# Mutating a nanobody against the REDY-like protein HapK

Target, HapK from Pseudomonadota: MPKFLLIAINGPTDGEGDEAAYNEWYDQVHAVDLMSVEGARSVRRFKVEAQNRIDKPYVNVTEIEGESAEAVMKELAEKASTFSDKIDRSSSVFILGREITKSV

Starting nanobody, numbered sequentially rather than by an antibody scheme: QVQLVESGGGLVQAGGSLRLSCAASRRLDFGEAVAWFRQAPGKEREFVAKIIPVIDKTTYGDSVKGRFTISRDNAEYLVYLQMDSLKPEDTAVYYCAAGFVLLAGEREGDYDYWGQGTQVTVSS

This is the structural model for those sequences.
Amino acid sequence: MPKFLLIAINGPTDGEGDEAAYNEWYDQVHAVDLMSVEGARSVRRFKVEAQNRIDKPYVNVTEIEGESAEAVMKELAEKASTFSDKIDRSSSVFILGREITKSV
Amino acid sequence: QVQLVESGGGLVQAGGSLRLSCAASRRLDFGEAVAWFRQAPGKEREFVAKIIPVIDKTTYGDSVKGRFTISRDNAEYLVYLQMDSLKPEDTAVYYCAAGFVLLAGEREGDYDYWGQGTQVTVSS
Repeated sequence: MPKFLLIAINGPTDGEGDEAAYNEWYDQVHAVDLMSVEGARSVRRFKVEAQNRIDKPYVNVTEIEGESAEAVMKELAEKASTFSDKIDRSSSVFILGREITKSV
Repeated sequence: QVQLVESGGGLVQAGGSLRLSCAASRRLDFGEAVAWFRQAPGKEREFVAKIIPVIDKTTYGDSVKGRFTISRDNAEYLVYLQMDSLKPEDTAVYYCAAGFVLLAGEREGDYDYWGQGTQVTVSS
């Protein structure tokens, strides 16, 4: 079964309490929705400590097994396509990558 | 980068119909959503309709539900807005927009790529 990685790089809006609301929603709602995706194996969140081009504070990494990138995206679109109003969407980055390295 | 070009706007009598087209400069990939927005003079852009092609899901603004239909051509890089039962209050510039499906809601800021717009005028 092909393996995919969904990488999301974004952050909260600039209002008071928005960072806390963003992280609460992400941890309690969005991560759960991502894990409900067919073939989802893990959802892990990271705080950005260094970057050179994407000035956003948080990274989410979701490991998903699926037959194709399209099949994975169908599941994501159905189960994880809505976001909190506390996400700054204007500069969010999403990457869906297919694993191409054999086991070492 | 994708370029979006709207066409099919014009003048139509109230109660009439019009079909808008949005042509993309490349095939939109399975992670993209396409929406129509409209802007009447002196107003903010208003969400009209969205399609998520990979799951063939459509969403409509309350003011157009039951009258407008968003669709796509499976073999082409086109998205359509069929507008039926047109009213004078539908008069606006209509914009096609595209964004990543996991970000693309009903807000103008949710979309990355925009066309130049096409004028629709509904006379009474």

All structures and binding outcomes here were computed, not measured.

## Mutant 1: G31L/V54T

Binder G31 in CDR1 grazed target M73, and V54 in CDR2 packed against target K74. With G31L/V54T, predicted binding stayed put, so the starting design remained the running best. L31 settled against M73 while T54 drew back from K74, a gain and a loss that may have cancelled.

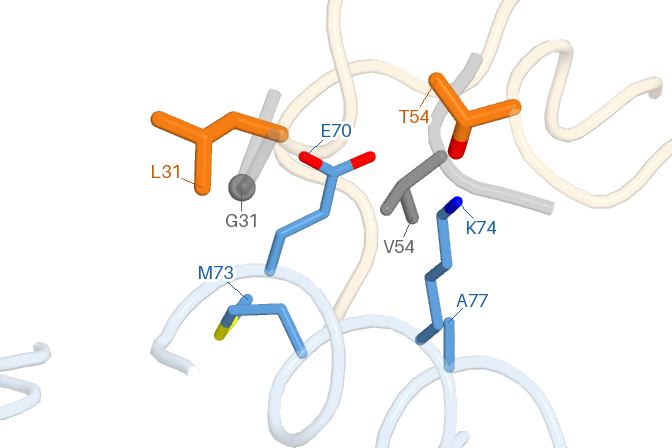
G31L/V54T near target E70, M73, K74 and A77, with old side chains gray, new ones orange and target residues blue. Each close-up shows one of several predicted models, with close polar atoms joined by dashes; the text follows the consensus of the predictions, so the two can differ.

## Mutant 2: V54I/F100N/G109D

Binder V54 lay against target K74; in CDR3, F100 rested on target M73 and F94, and G109 brushed target S90. These mutations were predicted to make the binder neither tighter nor looser and were not kept. I54 reached target E70 and M73 as well, perhaps offsetting the loss of M73 by the smaller, polar N100.

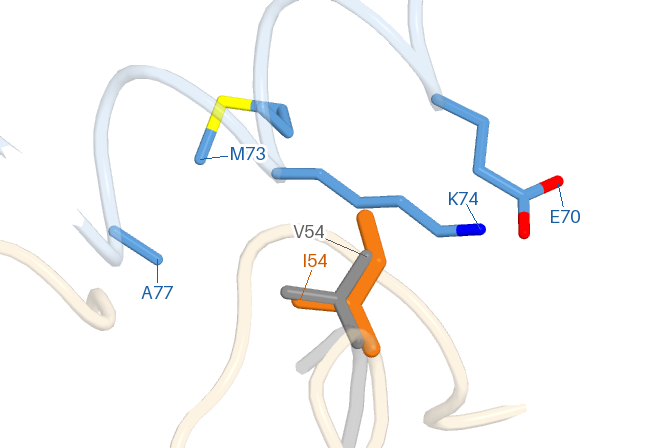
V54I beside target E70, M73, K74 and A77.

## Mutant 3: G109D

Binder G109 made only glancing contact with target S90. Honestly, G109D looked like a wash in the prediction and was set aside. The aspartate also just skimmed S90, apparently too peripheral to matter.

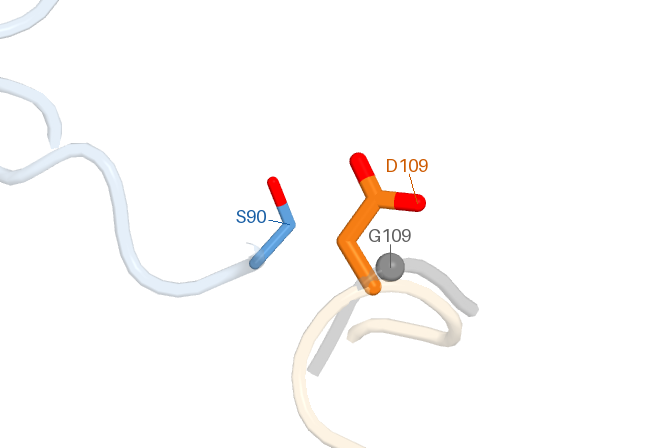
G109D with target S90.

## Mutant 4: R107E

Binder R107 in CDR3 sat near target R89, pairing like charges. Introduced into this binder, R107E was a neutral change for predicted binding and was not retained. E107 formed a salt bridge with R89, but exposed ion pairs often barely repay the cost of shedding water.

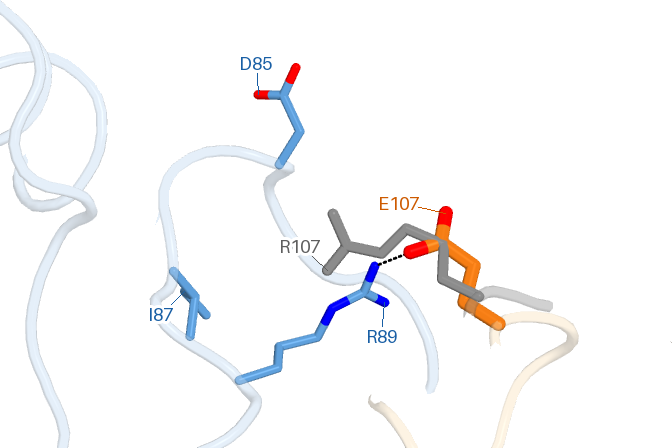
R107E near target D85, I87 and R89.

## Mutant 5: F30Q/I55F/G105S

Binder F30 in CDR1 covered A69, E70 and M73 on a target helix, and I55 in CDR2 covered K74, A77 and E78 further along it. Binder G105 grazed target R89. The variant was predicted to bind far less strongly and was dropped. No reliable pose emerged, leaving no contacts to read, though altering both hydrophobic supports on the helix was a plausible cause.

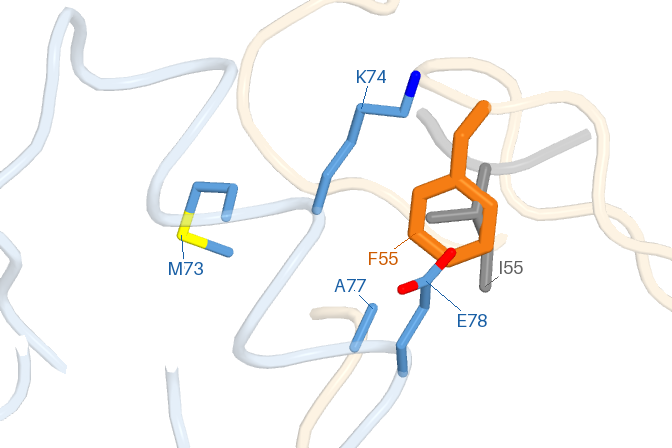
I55F with target M73, K74, A77 and E78.

## Mutant 6: I52M/V54E/F100M

Binder I52 brushed target A77, V54 leaned on target K74, and F100 spanned target M73 and F94. Predicted binding went down, and the mutant was discarded. M52 remained marginal, E54 brought negative charge near target E70, and M100 lost M73. Repulsion and thinner packing could both have contributed.

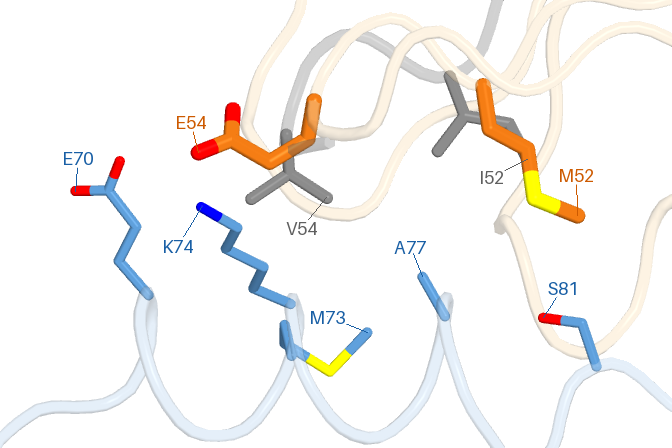
I52M/V54E near target E70, M73, K74, A77 and S81.

## Mutant 7: G105P/D110T

In CDR3, binder G105 skimmed target R89, while D110 formed a salt bridge with it. G105P/D110T was computed to make the binder looser than the running best, which stood. T110 packed against target R89 and S90 without the charge pairing, and P105 stayed marginal. The missing bridge or proline's backbone restriction may have been responsible.

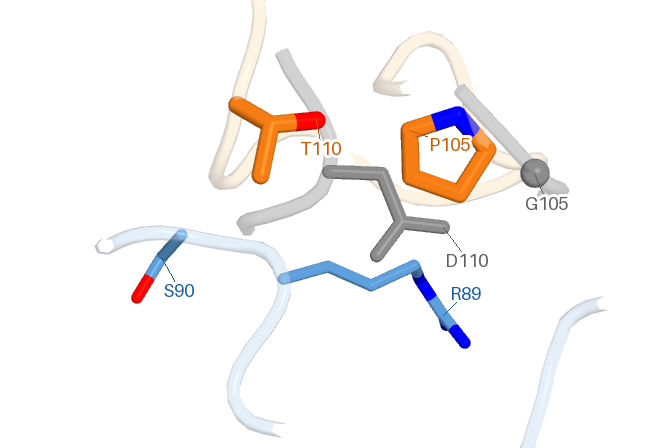
G105P/D110T beside target R89 and S90.

## Mutant 8: F30Y/L103I/R107Y

Binder F30 lay over target A69, E70 and M73. Binder L103 touched target R89, S92 and F94, with a backbone hydrogen bond to R89, which R107 also approached. In the model this mutant looked like a wash and was not kept. Y30 preserved the ring's contacts, I103 lost S92 and the hydrogen bond, and Y107 removed the like charge. Those CDR3 interactions either mattered little or balanced out.

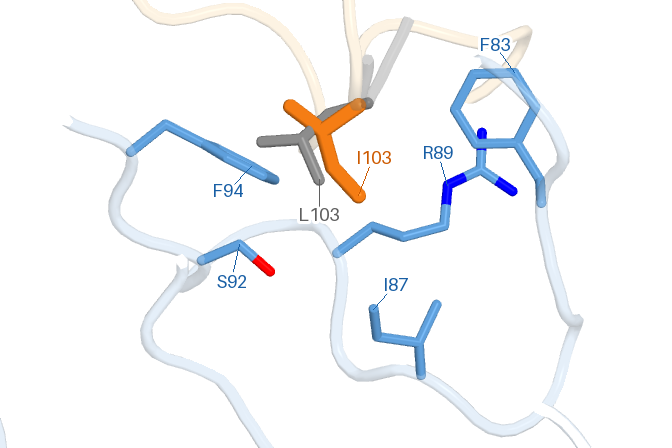
L103I among target F83, I87, R89, S92 and F94.

## Mutant 9: R107P/D110H

Binder R107 and D110 both faced target R89, with like and opposite charge respectively. R107P/D110H was a neutral change for computed binding, leaving the starting design in place. P107 had no steady contact, and H110 touched R89 without a salt bridge. Removing a repulsion may have compensated for removing an attraction.

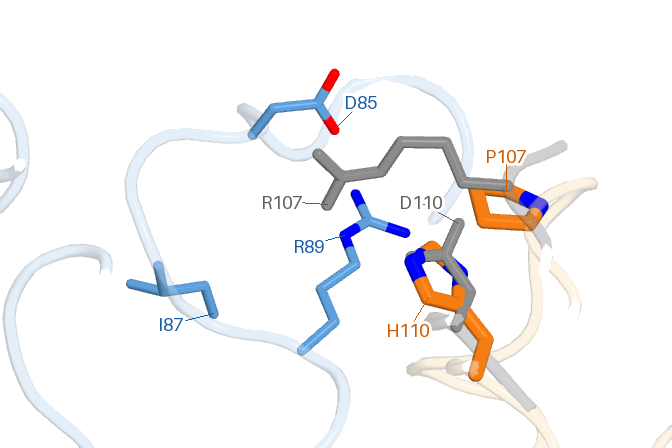
R107P/D110H near target D85, I87 and R89.

## Mutant 10: V101P

Binder V101 in CDR3 packed against target M73 and A77. The V101P variant was predicted to bind more strongly, and it became the running best. P101 kept M73, binder L102 picked up A77 while leaving target S81, and binder V54 gained M73. Proline restricts the backbone and may have held the loop in a shape suited to the helix.

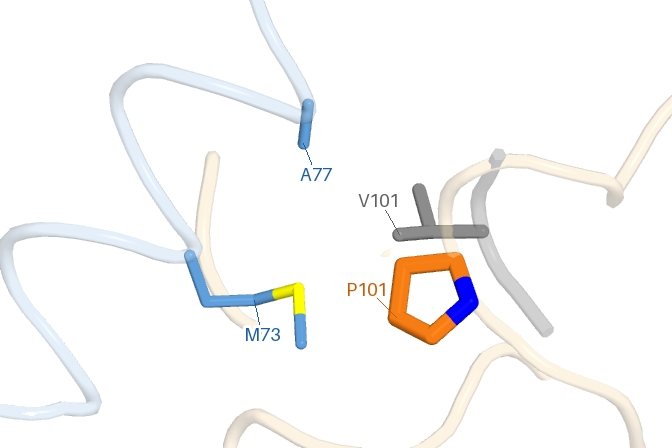
V101P against target M73 and A77.

## Mutant 11: F30H/R107H

Binder F30 sat on target A69, E70 and M73, and R107 lay near target R89. Predicted binding fell sharply, so the V101P design stood. H30 of the binder only grazed M73, H107 made no steady contact, and binder L102 lost target L6. Since earlier substitutions at 107 had been tolerated, the smaller, more polar ring at 30 was the likelier cause.

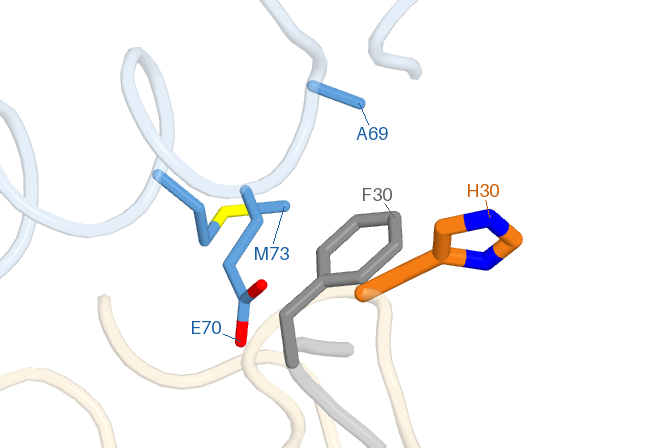
F30H beside target A69, E70 and M73.

## Mutant 12: I55Q

Binder I55 packed against target K74, A77 and E78. I55Q was predicted to make the binder much looser than the running best and was dropped. Q55 hydrogen-bonded to the A77 backbone and still touched E78, but lost K74, and binder V54 slipped off target M73. A hydrogen bond apparently could not replace isoleucine's nonpolar fit.

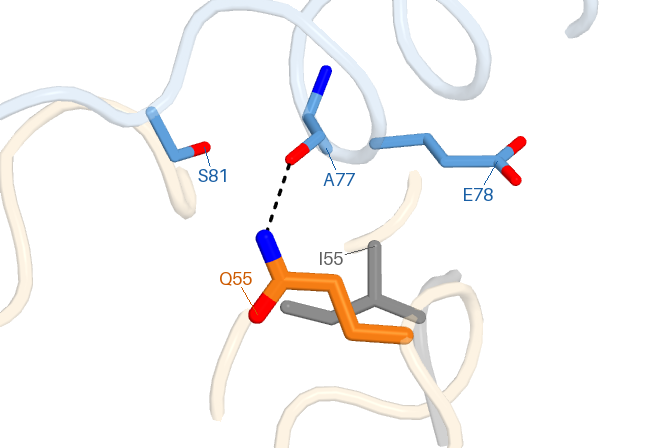
I55Q near target A77, E78 and S81, with the old binder laid onto the new pose.

## Mutant 13: I55H/L102I

Binder I55 lay on target K74, A77 and E78, while L102 in CDR3 nestled among target L6, M73, L76, A77, F83 and F94. Honestly, this mutant looked like a large step backward in the prediction and was discarded. H55 held only E78, with a hydrogen bond, and I102 moved to target H30, A80 and S81. Isoleucine's earlier branching may have fitted the hydrophobic pocket poorly, though a polar residue at 55 had already proved costly alone.

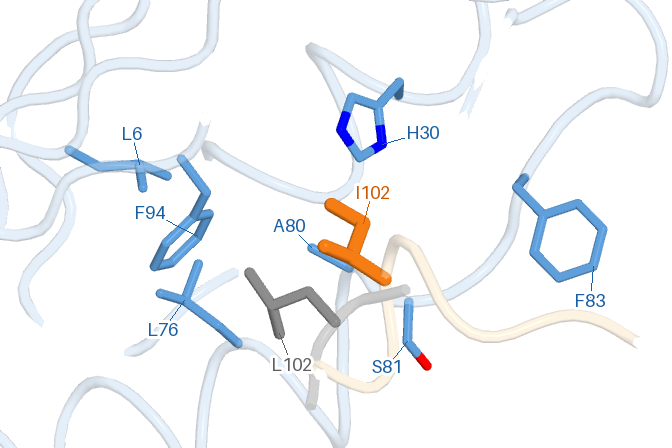
L102I with target L6, H30, L76, A80, S81, F83 and F94.

## Mutant 14: F30S/G109H

Binder F30 covered target A69, E70 and M73, and G109 brushed target R89 and S90. F30S/G109H was a major setback for predicted binding and was not kept. S30 scarcely reached E70 and M73, while H109 stayed as marginal as glycine. Losing the aromatic surface was the likelier explanation.

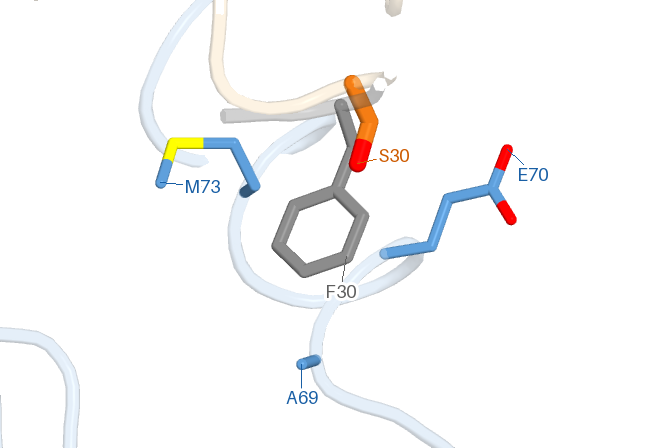
F30S near target A69, E70 and M73.

## Mutant 15: P53L/L103G/G109D

Binder P53 in CDR2 had no steady target contact, L103 packed against target R89, S92 and F94, and G109 skimmed target R89 and S90. The variant was computed to bind more strongly and became the running best, carrying all three mutations forward with V101P. D109 now rested on S90, L53 made no steady contact, and G103 gave up most of leucine's packing. These contacts did not explain the gain, and G109D alone had been neutral in the starting design.

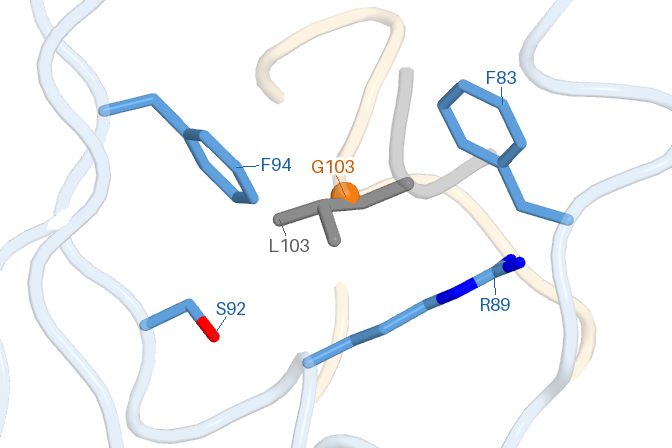
L103G near target F83, R89, S92 and F94.

## Mutant 16: A104G

Binder A104 in CDR3 grazed target R89. With A104G, predicted binding dropped steeply, and the running best stood. G104 still grazed R89, but the pose shifted: binder P101 lost target M73, and L102 lost target L6 and L76. In this background, a glycine between G103 and G105 may have left the loop too flexible.

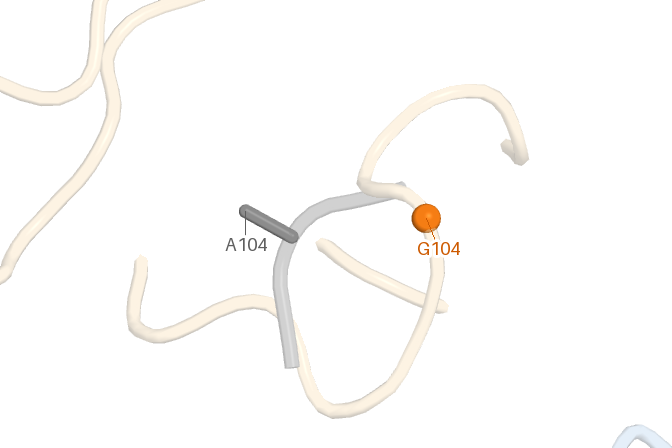
A104G, with the old binder laid onto the new pose and no target residue close enough to draw.

## Mutant 17: F30Y/V54W/D110N

Binder F30 lay on target A69, E70 and M73, V54 on target M73 and K74, and D110 now only brushed target R89 and S90. These mutations were predicted to make the binder looser and were dropped. In a shifted pose, W54 took over the patch F30 had covered, Y30 lost steady contact, and binder I55 left target A77 and E78. N110 gained a backbone hydrogen bond with R89. Tyrosine at 30 had fitted earlier, so crowding by tryptophan seemed plausible.

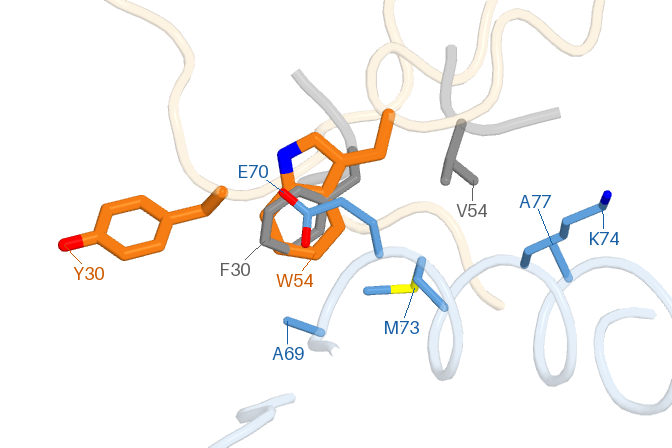
F30Y/V54W near target A69, E70, M73, K74 and A77.

## Mutant 18: A104G/Y111L

Binder A104 skimmed target R89, and Y111 in CDR3 had no steady target contact. In the model this mutant looked like an improvement, and it became the running best. G104 brushed target F83, L111 stayed off the target, and binder R107 and D109 now packed against R89. Because A104G alone had fared badly in the same background, Y111L evidently changed its effect, perhaps by reshaping the loop. Y111L was not tried alone.

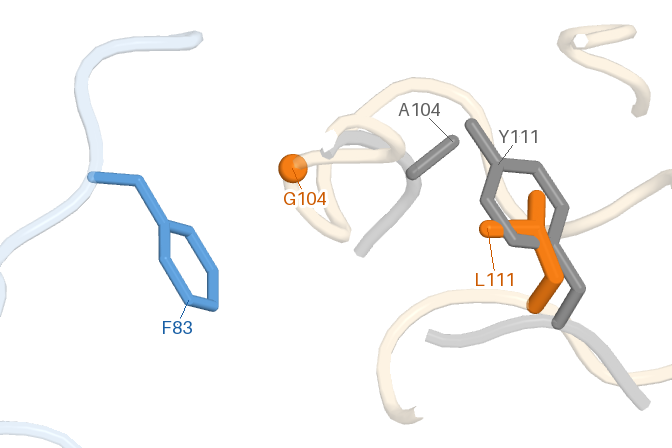
A104G/Y111L with target F83.

## What this target wants from a binder

The overall best design was mutant 18, carrying P53L/V101P/L103G/A104G/G109D/Y111L. It had a confidently modelled interface and was predicted to bind far better than the start.

Final sequence: QVQLVESGGGLVQAGGSLRLSCAASRRLDFGEAVAWFRQAPGKEREFVAKIILVIDKTTYGDSVKGRFTISRDNAEYLVYLQMDSLKPEDTAVYYCAAGFPLGGGEREDDLDYWGQGTQVTVSS

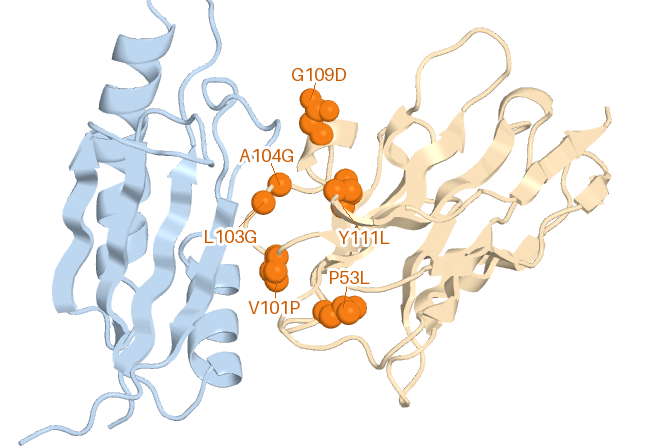
The final complex, with the target pale blue, the binder pale orange and side chains differing from the start as orange spheres.

The predictions favored nonpolar cover along the target helix from A69 to E78. That meant a phenylalanine-like ring at binder position 30, a modestly sized uncharged residue at 54, and isoleucine at 55. In CDR3, they favored proline at 101 against target M73. The best design also kept F100 across target M73 and F94, and L102 against target L6, L76, S81 and F94.

Charge around target R89 seemed secondary. Binder D109 and D110 lay against it in the final model, D110 with a salt bridge, yet adding a bridge from position 107 brought no predicted gain.

The predictions argued against small or polar residues at binder 30 and polar ones at 55, even those making hydrogen bonds. Glutamate or tryptophan at 54 and isoleucine at 102 were also suspect, though seen only alongside other mutations. Glycine at 104 was favored only together with L111, so CDR3 mutations were best judged in combination.